Client: Which surface of the target does this binder cover?

Consultant: The target is a bacterial 2Fe-2S ferredoxin, and the 70-residue minibinder covers a mostly helical patch on it, with a loop at one edge, small nonpolar side chains in the middle and a cluster of arginines beyond. Every structure and binding effect we discuss is computed, not measured.

Client: Here is the target sequence: MTIRLRGHHLLCMLTFVGEGYSPRFVANYARVIRRMRAGEPVLIVQGPDDICAPLLAGDAPHCHRDSVVERDRLALESAGTLLGRRLEAGSEVIVDGGMLNRLQRGFVSGELRPACSGCEWSGLCDKVAEAGFEGTRLMAGTGD

And here is the starting binder: SSSAEVNERMARLILAELQEKYPGLSAAALLRKTESILMDFNITEKTSEKEYQEYERLIFEDVVEWLEAQ

Computed backbone of the complex, before any changes:
């Protein structure tokens, strides 16, 4: 099994604390995070991904907006720089502790934040990062 | 009330349903898994009653799915 993840969700996952658009969206996101914590490979995709799935039933899916596509591009560019590798649609990654550490540091420094411009969740993400990513679901069950 | 108190209450409600569905499984094991999945959510005293009930059903289904995949 392979998790399909669009670019800006590589950033959003760092601050996921169980908040989202609806209980169904949150439950799906939590399920994806549990798969990721279990070591399931991630395939970077363009457009809607496994996290988007519950939103696609709506009248005006956020996943297809041009601003979201641009956020994907910015996120992959920034994360690629931090990780020392090119990231694009078709790239496959394993989200391990080292990768999370580098991304969290880049999030705090602001290097990952260009993709957050105009995001309605930006304020929540700021608070989570200021708290040291405490309570994030991606970090649940991880040791020091 | 804290999110820990809200989560404990929901875990007890879900455990009661799980014990009825799986009477042969350890209550401690069922509770442990329920709490583990429940911690993936931010359910608080501010959560609406409608959303609280929806979360209860979704989390119960996630625990059942996990148990049946073992």

How do they meet?

Consultant: The binder uses its second and third helices and the loop between them. They cover the target's Gly18 and Glu19, its nonpolar Pro23, Val26, Ala27 and Ala30, and its Arg24, Arg31, Arg34, Arg37 and Arg137. All mutations are in the binder, and each variant is built on and compared with the best design so far.

Client: What do Asp40Glu and Asp62Pro do together?

Consultant: Asp40, in helix 2, forms salt bridges with target Arg34 and Arg37 and touches Ala30 and Arg137. Asp62, in helix 3, pairs with target Arg31 and Arg34. The variant ranks worse, with no reliable bound arrangement. Proline removes a charge and may distort the helix, but either mutation could be responsible.

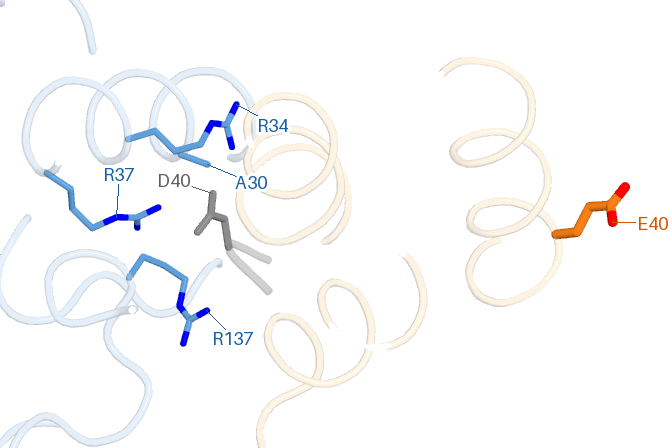
Asp40Glu overlaid on the earlier pose, with the old side chain gray, the new one orange, and target Ala30, Arg34, Arg37 and Arg137 blue. Here and below, any dashes link polar atoms that lie close in one sampled model; the text counts only contacts that most of the models share.

Client: And Phe41Ser?

Consultant: Phe41 reaches from the binder's loop onto target Val26, Ala27 and Ala30. The predicted effect is negative, and the binder's placement becomes uncertain. A small polar serine probably cannot cover this nonpolar patch as the ring does.

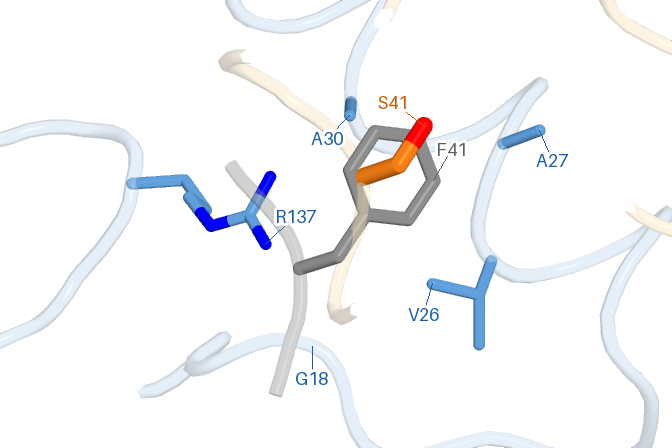
Phe41Ser near target Val26, Ala27 and Ala30.

Client: What about Asp40Thr with Leu58Gln?

Consultant: Asp40 pairs with target Arg34 and Arg37, while Leu58, in helix 3, rests against target Pro23, Arg24 and Ala27. This combination ranks worse and yields no dependable complex. Losing a charge and making a nonpolar contact polar could both hurt, though their shares are unknown.

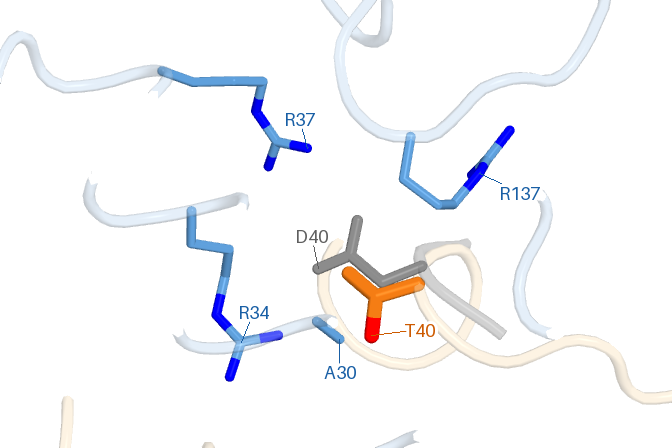
Asp40Thr overlaid on the earlier pose, near target Arg34, Arg37 and Arg137.

Client: How does Glu51Asp fare?

Consultant: Glu51, in helix 3, touches target Pro23. The predicted effect is neutral, so the starting design stays. Aspartate keeps that contact, suggesting that a shorter acid serves here, although binder Glu65 loses its salt bridge with target Arg31.

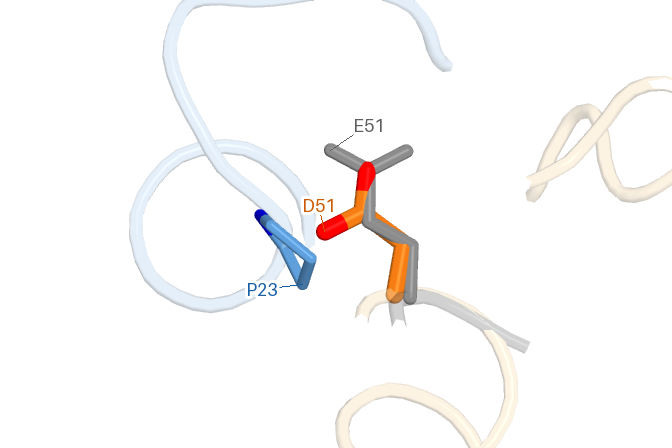
Glu51Asp beside target Pro23.

Client: Suppose Asp40Glu comes with Tyr55Gln?

Consultant: Asp40 bridges to target Arg34 and Arg37, and Tyr55, in helix 3, lies against target Pro23 and Val26. The pair has a negative predicted effect, leaving the new contacts unclear. The longer acid may fit poorly, the ring may be missed, or both.

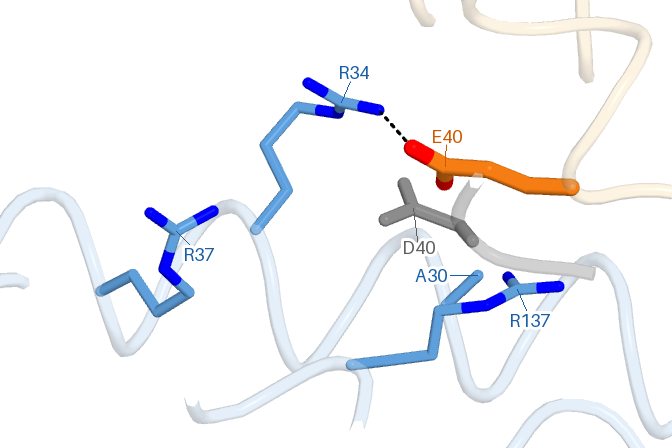
Asp40Glu with target Ala30, Arg34, Arg37 and Arg137.

Client: What happens with Tyr22Met and Val63Ala?

Consultant: Neither Tyr22, in a binder loop, nor Val63, in helix 3, makes lasting contact with the target. The variant ranks worse and cannot be placed with confidence. The contacts do not explain this; altered packing within the binder is one possibility.

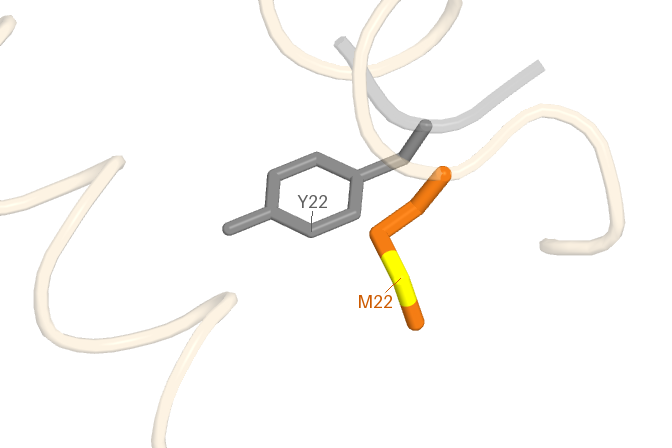
Tyr22Met overlaid on the earlier pose, with no target residue close enough to draw.

Client: And Met39Asp with Glu54Asn?

Consultant: Met39, in helix 2, hydrogen-bonds through its backbone to target Arg137, and Glu54, in helix 3, touches target Pro23. Here the predicted effect is negative, with no trustworthy binding geometry. Both replacements favor helices less than the originals, which might matter, but neither is tested alone.

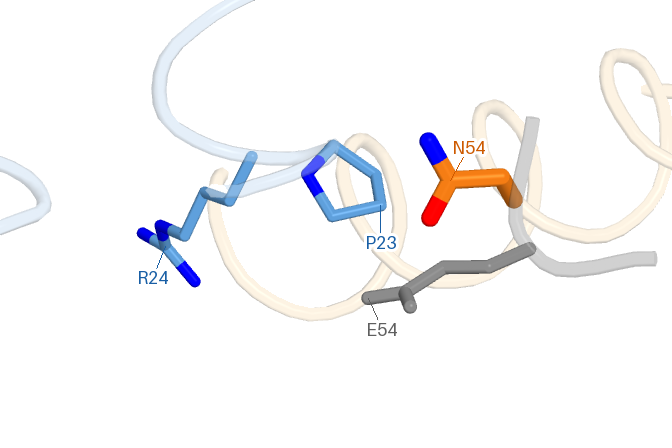
Glu54Asn near target Pro23 and Arg24.

Client: What does Phe41Pro do?

Consultant: It replaces the ring covering target Val26, Ala27 and Ala30. The design ranks worse, and no clear docking emerges. Proline may constrain the loop, but since serine also loses, the simpler inference is that this spot needs a large nonpolar side chain.

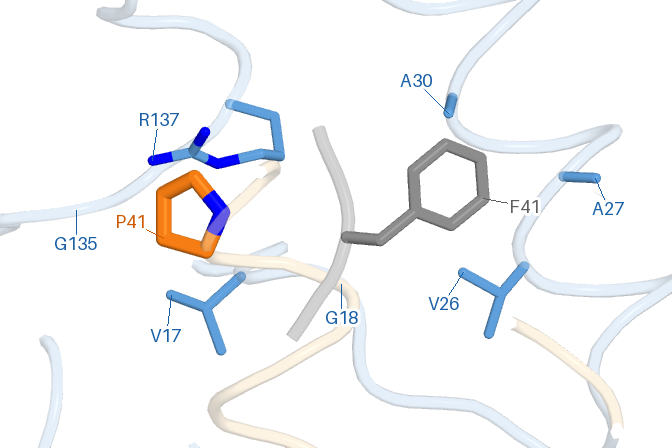
Phe41Pro overlaid on the earlier pose, near target Val26, Ala27 and Ala30.

Client: How about Met39Ala?

Consultant: Met39 meets the target through its backbone hydrogen bond to Arg137. The predicted effect is positive, making this the best design so far. Alanine keeps that bond, binder Asn42 gains a backbone-to-backbone hydrogen bond with target Gly18, and binder Leu58 loses touch with target Arg24. A small, helix-friendly residue may let the neighboring loop settle against the target.

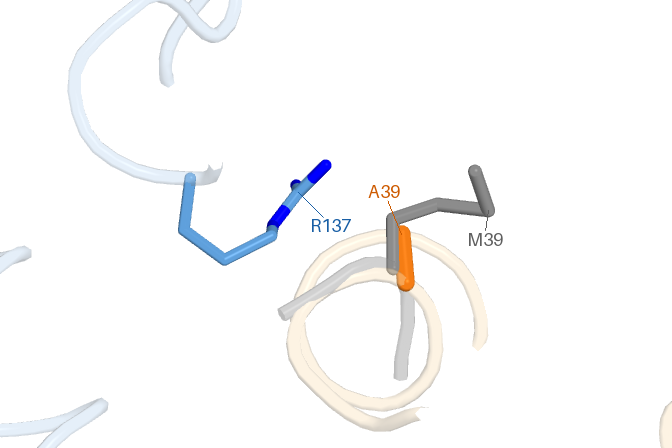
Met39Ala beside target Arg137.

Client: What if Tyr22Met alone is added to that?

Consultant: Tyr22 has no stable partner on the target. This variant ranks better, so Met22 is carried forward with Ala39. Methionine has no such partner either, so its effect is presumably indirect. Binder Asp40 trades a salt bridge with target Arg137 for packing and a backbone hydrogen bond there, and target Ala30 touches binder Phe41 instead of Asp40. The new bond to target Gly18 disappears. The result casts suspicion on Val63Ala in the earlier pair, although that design also lacks Ala39.

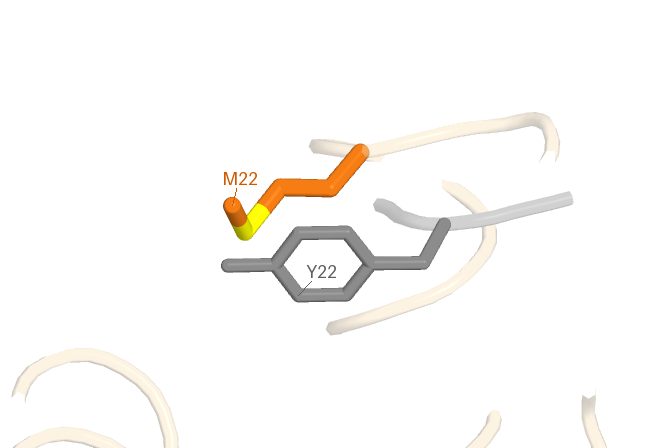
Tyr22Met, with no target residue near enough to show.

Client: What comes of Asp40Gln with Glu51Ala?

Consultant: Asp40 now pairs with target Arg34 and Arg37 while touching and backbone-bonding to Arg137; Glu51 touches target Pro23. The predicted effect is strongly negative, and the bound position is unresolved. Neutral glutamine cannot form salt bridges, a plausible cause, though trimming Glu51 may contribute.

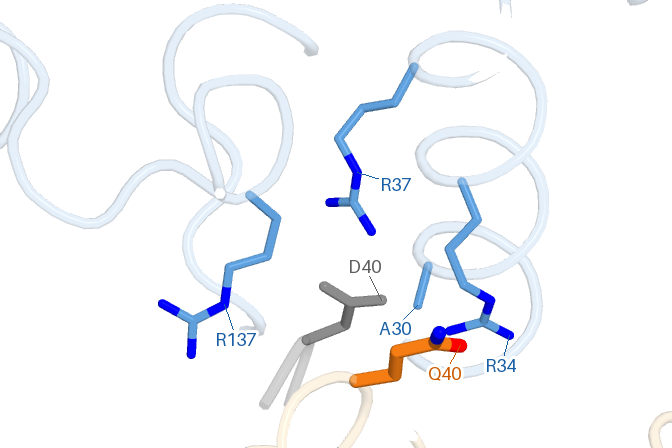
Asp40Gln overlaid on the earlier pose, near target Arg34, Arg37 and Arg137.

Client: And Trp66Glu?

Consultant: Trp66, in helix 3, has no consistent contact with the target. Its replacement ranks far worse, without a credible arrangement of the two chains. Interface contacts offer no explanation, though the change may unsettle the binder in this particular sequence context.

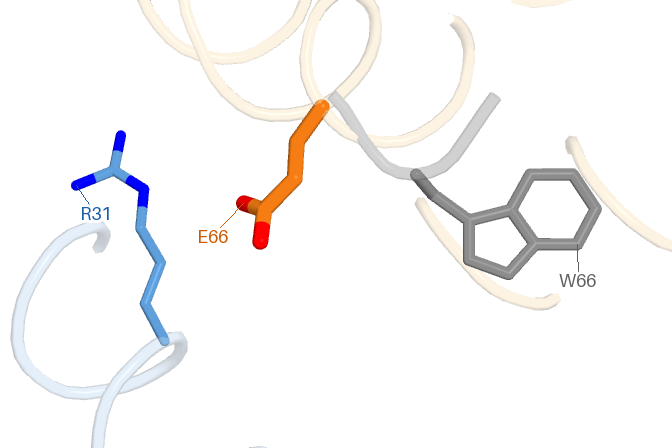
Trp66Glu overlaid on the earlier pose, near target Arg31.

Client: What is predicted for Asn42Asp?

Consultant: Asn42, in the binder's loop, sits against target Gly18 and Glu19 and hydrogen-bonds to the latter. A large negative effect is predicted, with no firm placement. Aspartate has nearly the same shape, but it lacks the amide's hydrogen-bond donor and probably repels target Glu19.

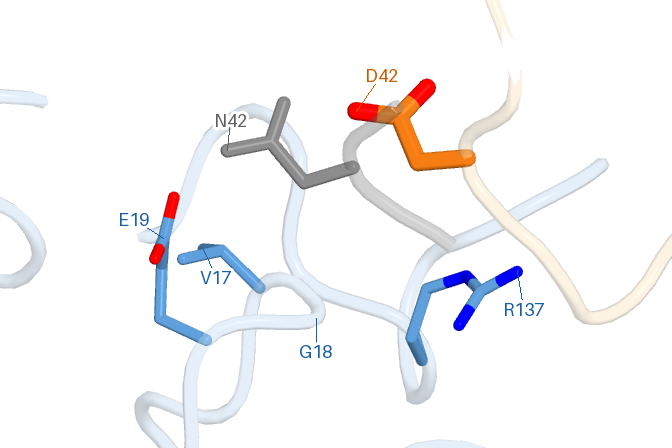
Asn42Asp with target Val17, Gly18, Glu19 and Arg137.

Client: How do Ile37Tyr and Tyr55Val fare together?

Consultant: Binder Ile37, in helix 2, leans on target Arg34, and Tyr55 covers target Pro23 and Val26. Together the mutations rank far worse, and their contacts cannot be read reliably. Tyrosine might crowd the first site, or valine fall short at the second.

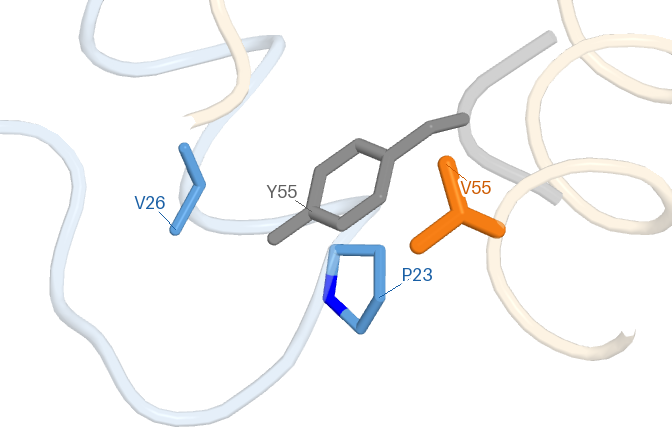
Tyr55Val near target Pro23 and Val26.

Client: What about Glu17Arg with Trp66Glu?

Consultant: Neither Glu17, in binder helix 1, nor Trp66 steadily engages the target. The predicted effect is positive, and both mutations join the best design so far. Glu66 forms a salt bridge with target Arg34, against which binder Asp40 now also packs, while Arg17 makes no regular target contact. Another acid plausibly suits the arginine cluster. Yet Trp66Glu alone ranks far worse, so Arg17 appears to enable it, perhaps through the binder's own charge balance. Glu17Arg alone is untested.

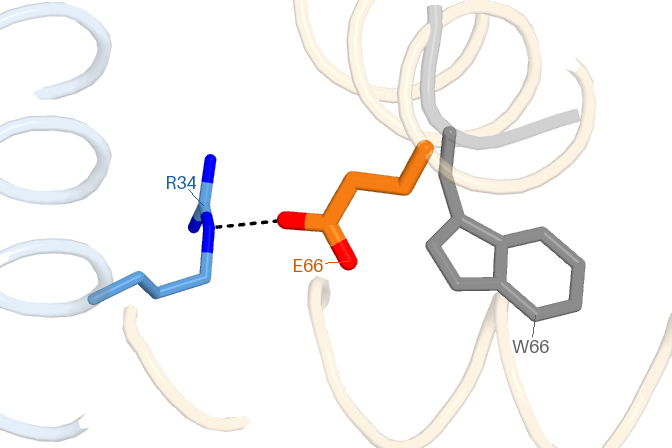
Trp66Glu beside target Arg34.

Client: And Glu54Val on that design?

Consultant: Glu54 lies against target Pro23. The variant ranks far worse. Valine still touches the proline, while binder Asp62 loses its packing against target Arg31. Those contacts hardly explain so large a drop; valine's weak helix preference or the lost charge may matter.

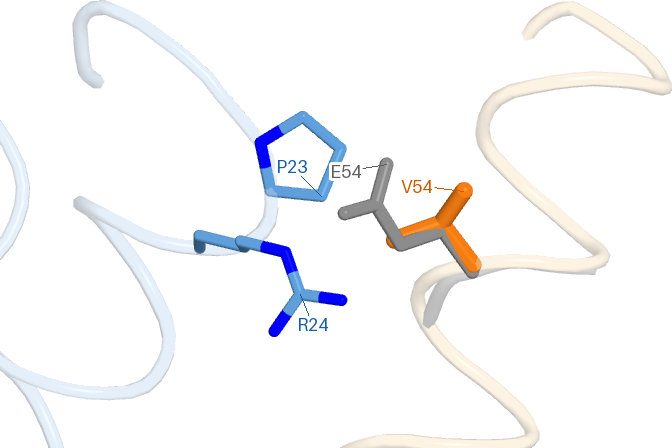
Glu54Val with target Pro23 and Arg24.

Client: What does Tyr55Ile do?

Consultant: It removes the ring resting on target Pro23 and Val26. The predicted effect is sharply negative, and no convincing complex emerges. Nonpolar character alone seems insufficient, perhaps because a flat ring fits against proline better than a branched chain does.

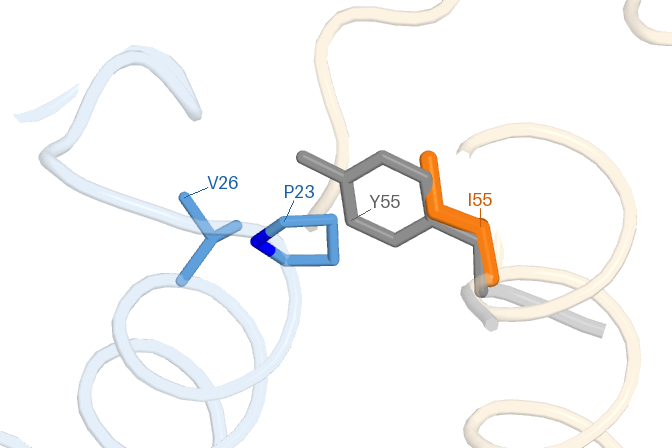
Tyr55Ile beside target Pro23 and Val26.

Client: And Tyr55His?

Consultant: This alters the same contact with target Pro23 and Val26. It ranks worse, so tyrosine stays. Histidine still touches both residues and costs less than isoleucine, suggesting that a smaller, more polar ring is a partial substitute.

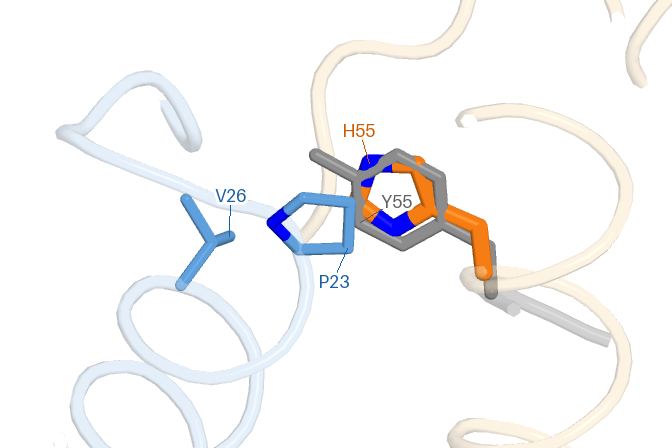
Tyr55His with target Pro23 and Val26.

Client: Which design is best overall?

Consultant: The one carrying Glu17Arg, Tyr22Met, Met39Ala and Trp66Glu. It ranks far better than the start and has a confidently predicted interface. Its sequence is: SSSAEVNERMARLILARLQEKMPGLSAAALLRKTESILADFNITEKTSEKEYQEYERLIFEDVVEELEAQ

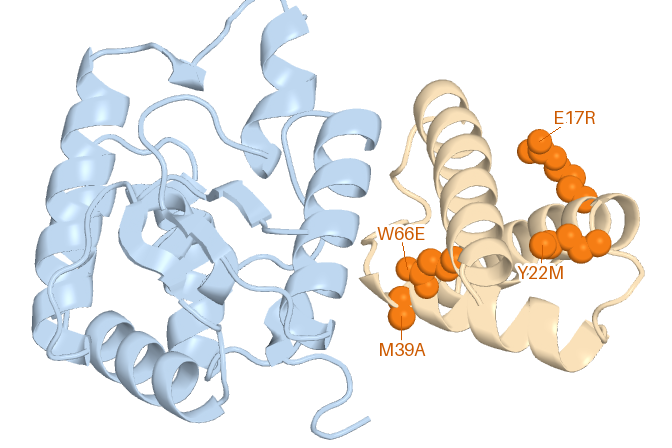
The whole final complex, with the target pale blue, the binder pale orange and side chains that differ from the start as orange spheres.

Client: So what does this target want from a binder?

Consultant: The predictions favor aromatic rings over the target's nonpolar middle: binder Phe41 on Val26, Ala27 and Ala30, and binder Tyr55 on Pro23 and Val26, with Leu58 alongside. They favor a neutral hydrogen-bond donor, Asn42, opposite target Glu19. Facing the target's arginines, the best design has Ile37 and the acids Asp40, Asp62 and Glu66. The evidence for Ile37, Asp40, Leu58 and Asp62 comes from paired mutations, and Glu66 is favored only in company with binder Arg17. Alanine suits binder position 39, where the backbone makes the contact, Met22 seems to help indirectly, and either acid serves at 51.

The predictions argue against serine or proline at binder position 41, an acid at 42, valine at 54, and a branched chain or smaller ring at 55. They also suggest caution about removing the acids that face the arginines, or assuming that a residue without target contacts is free to change.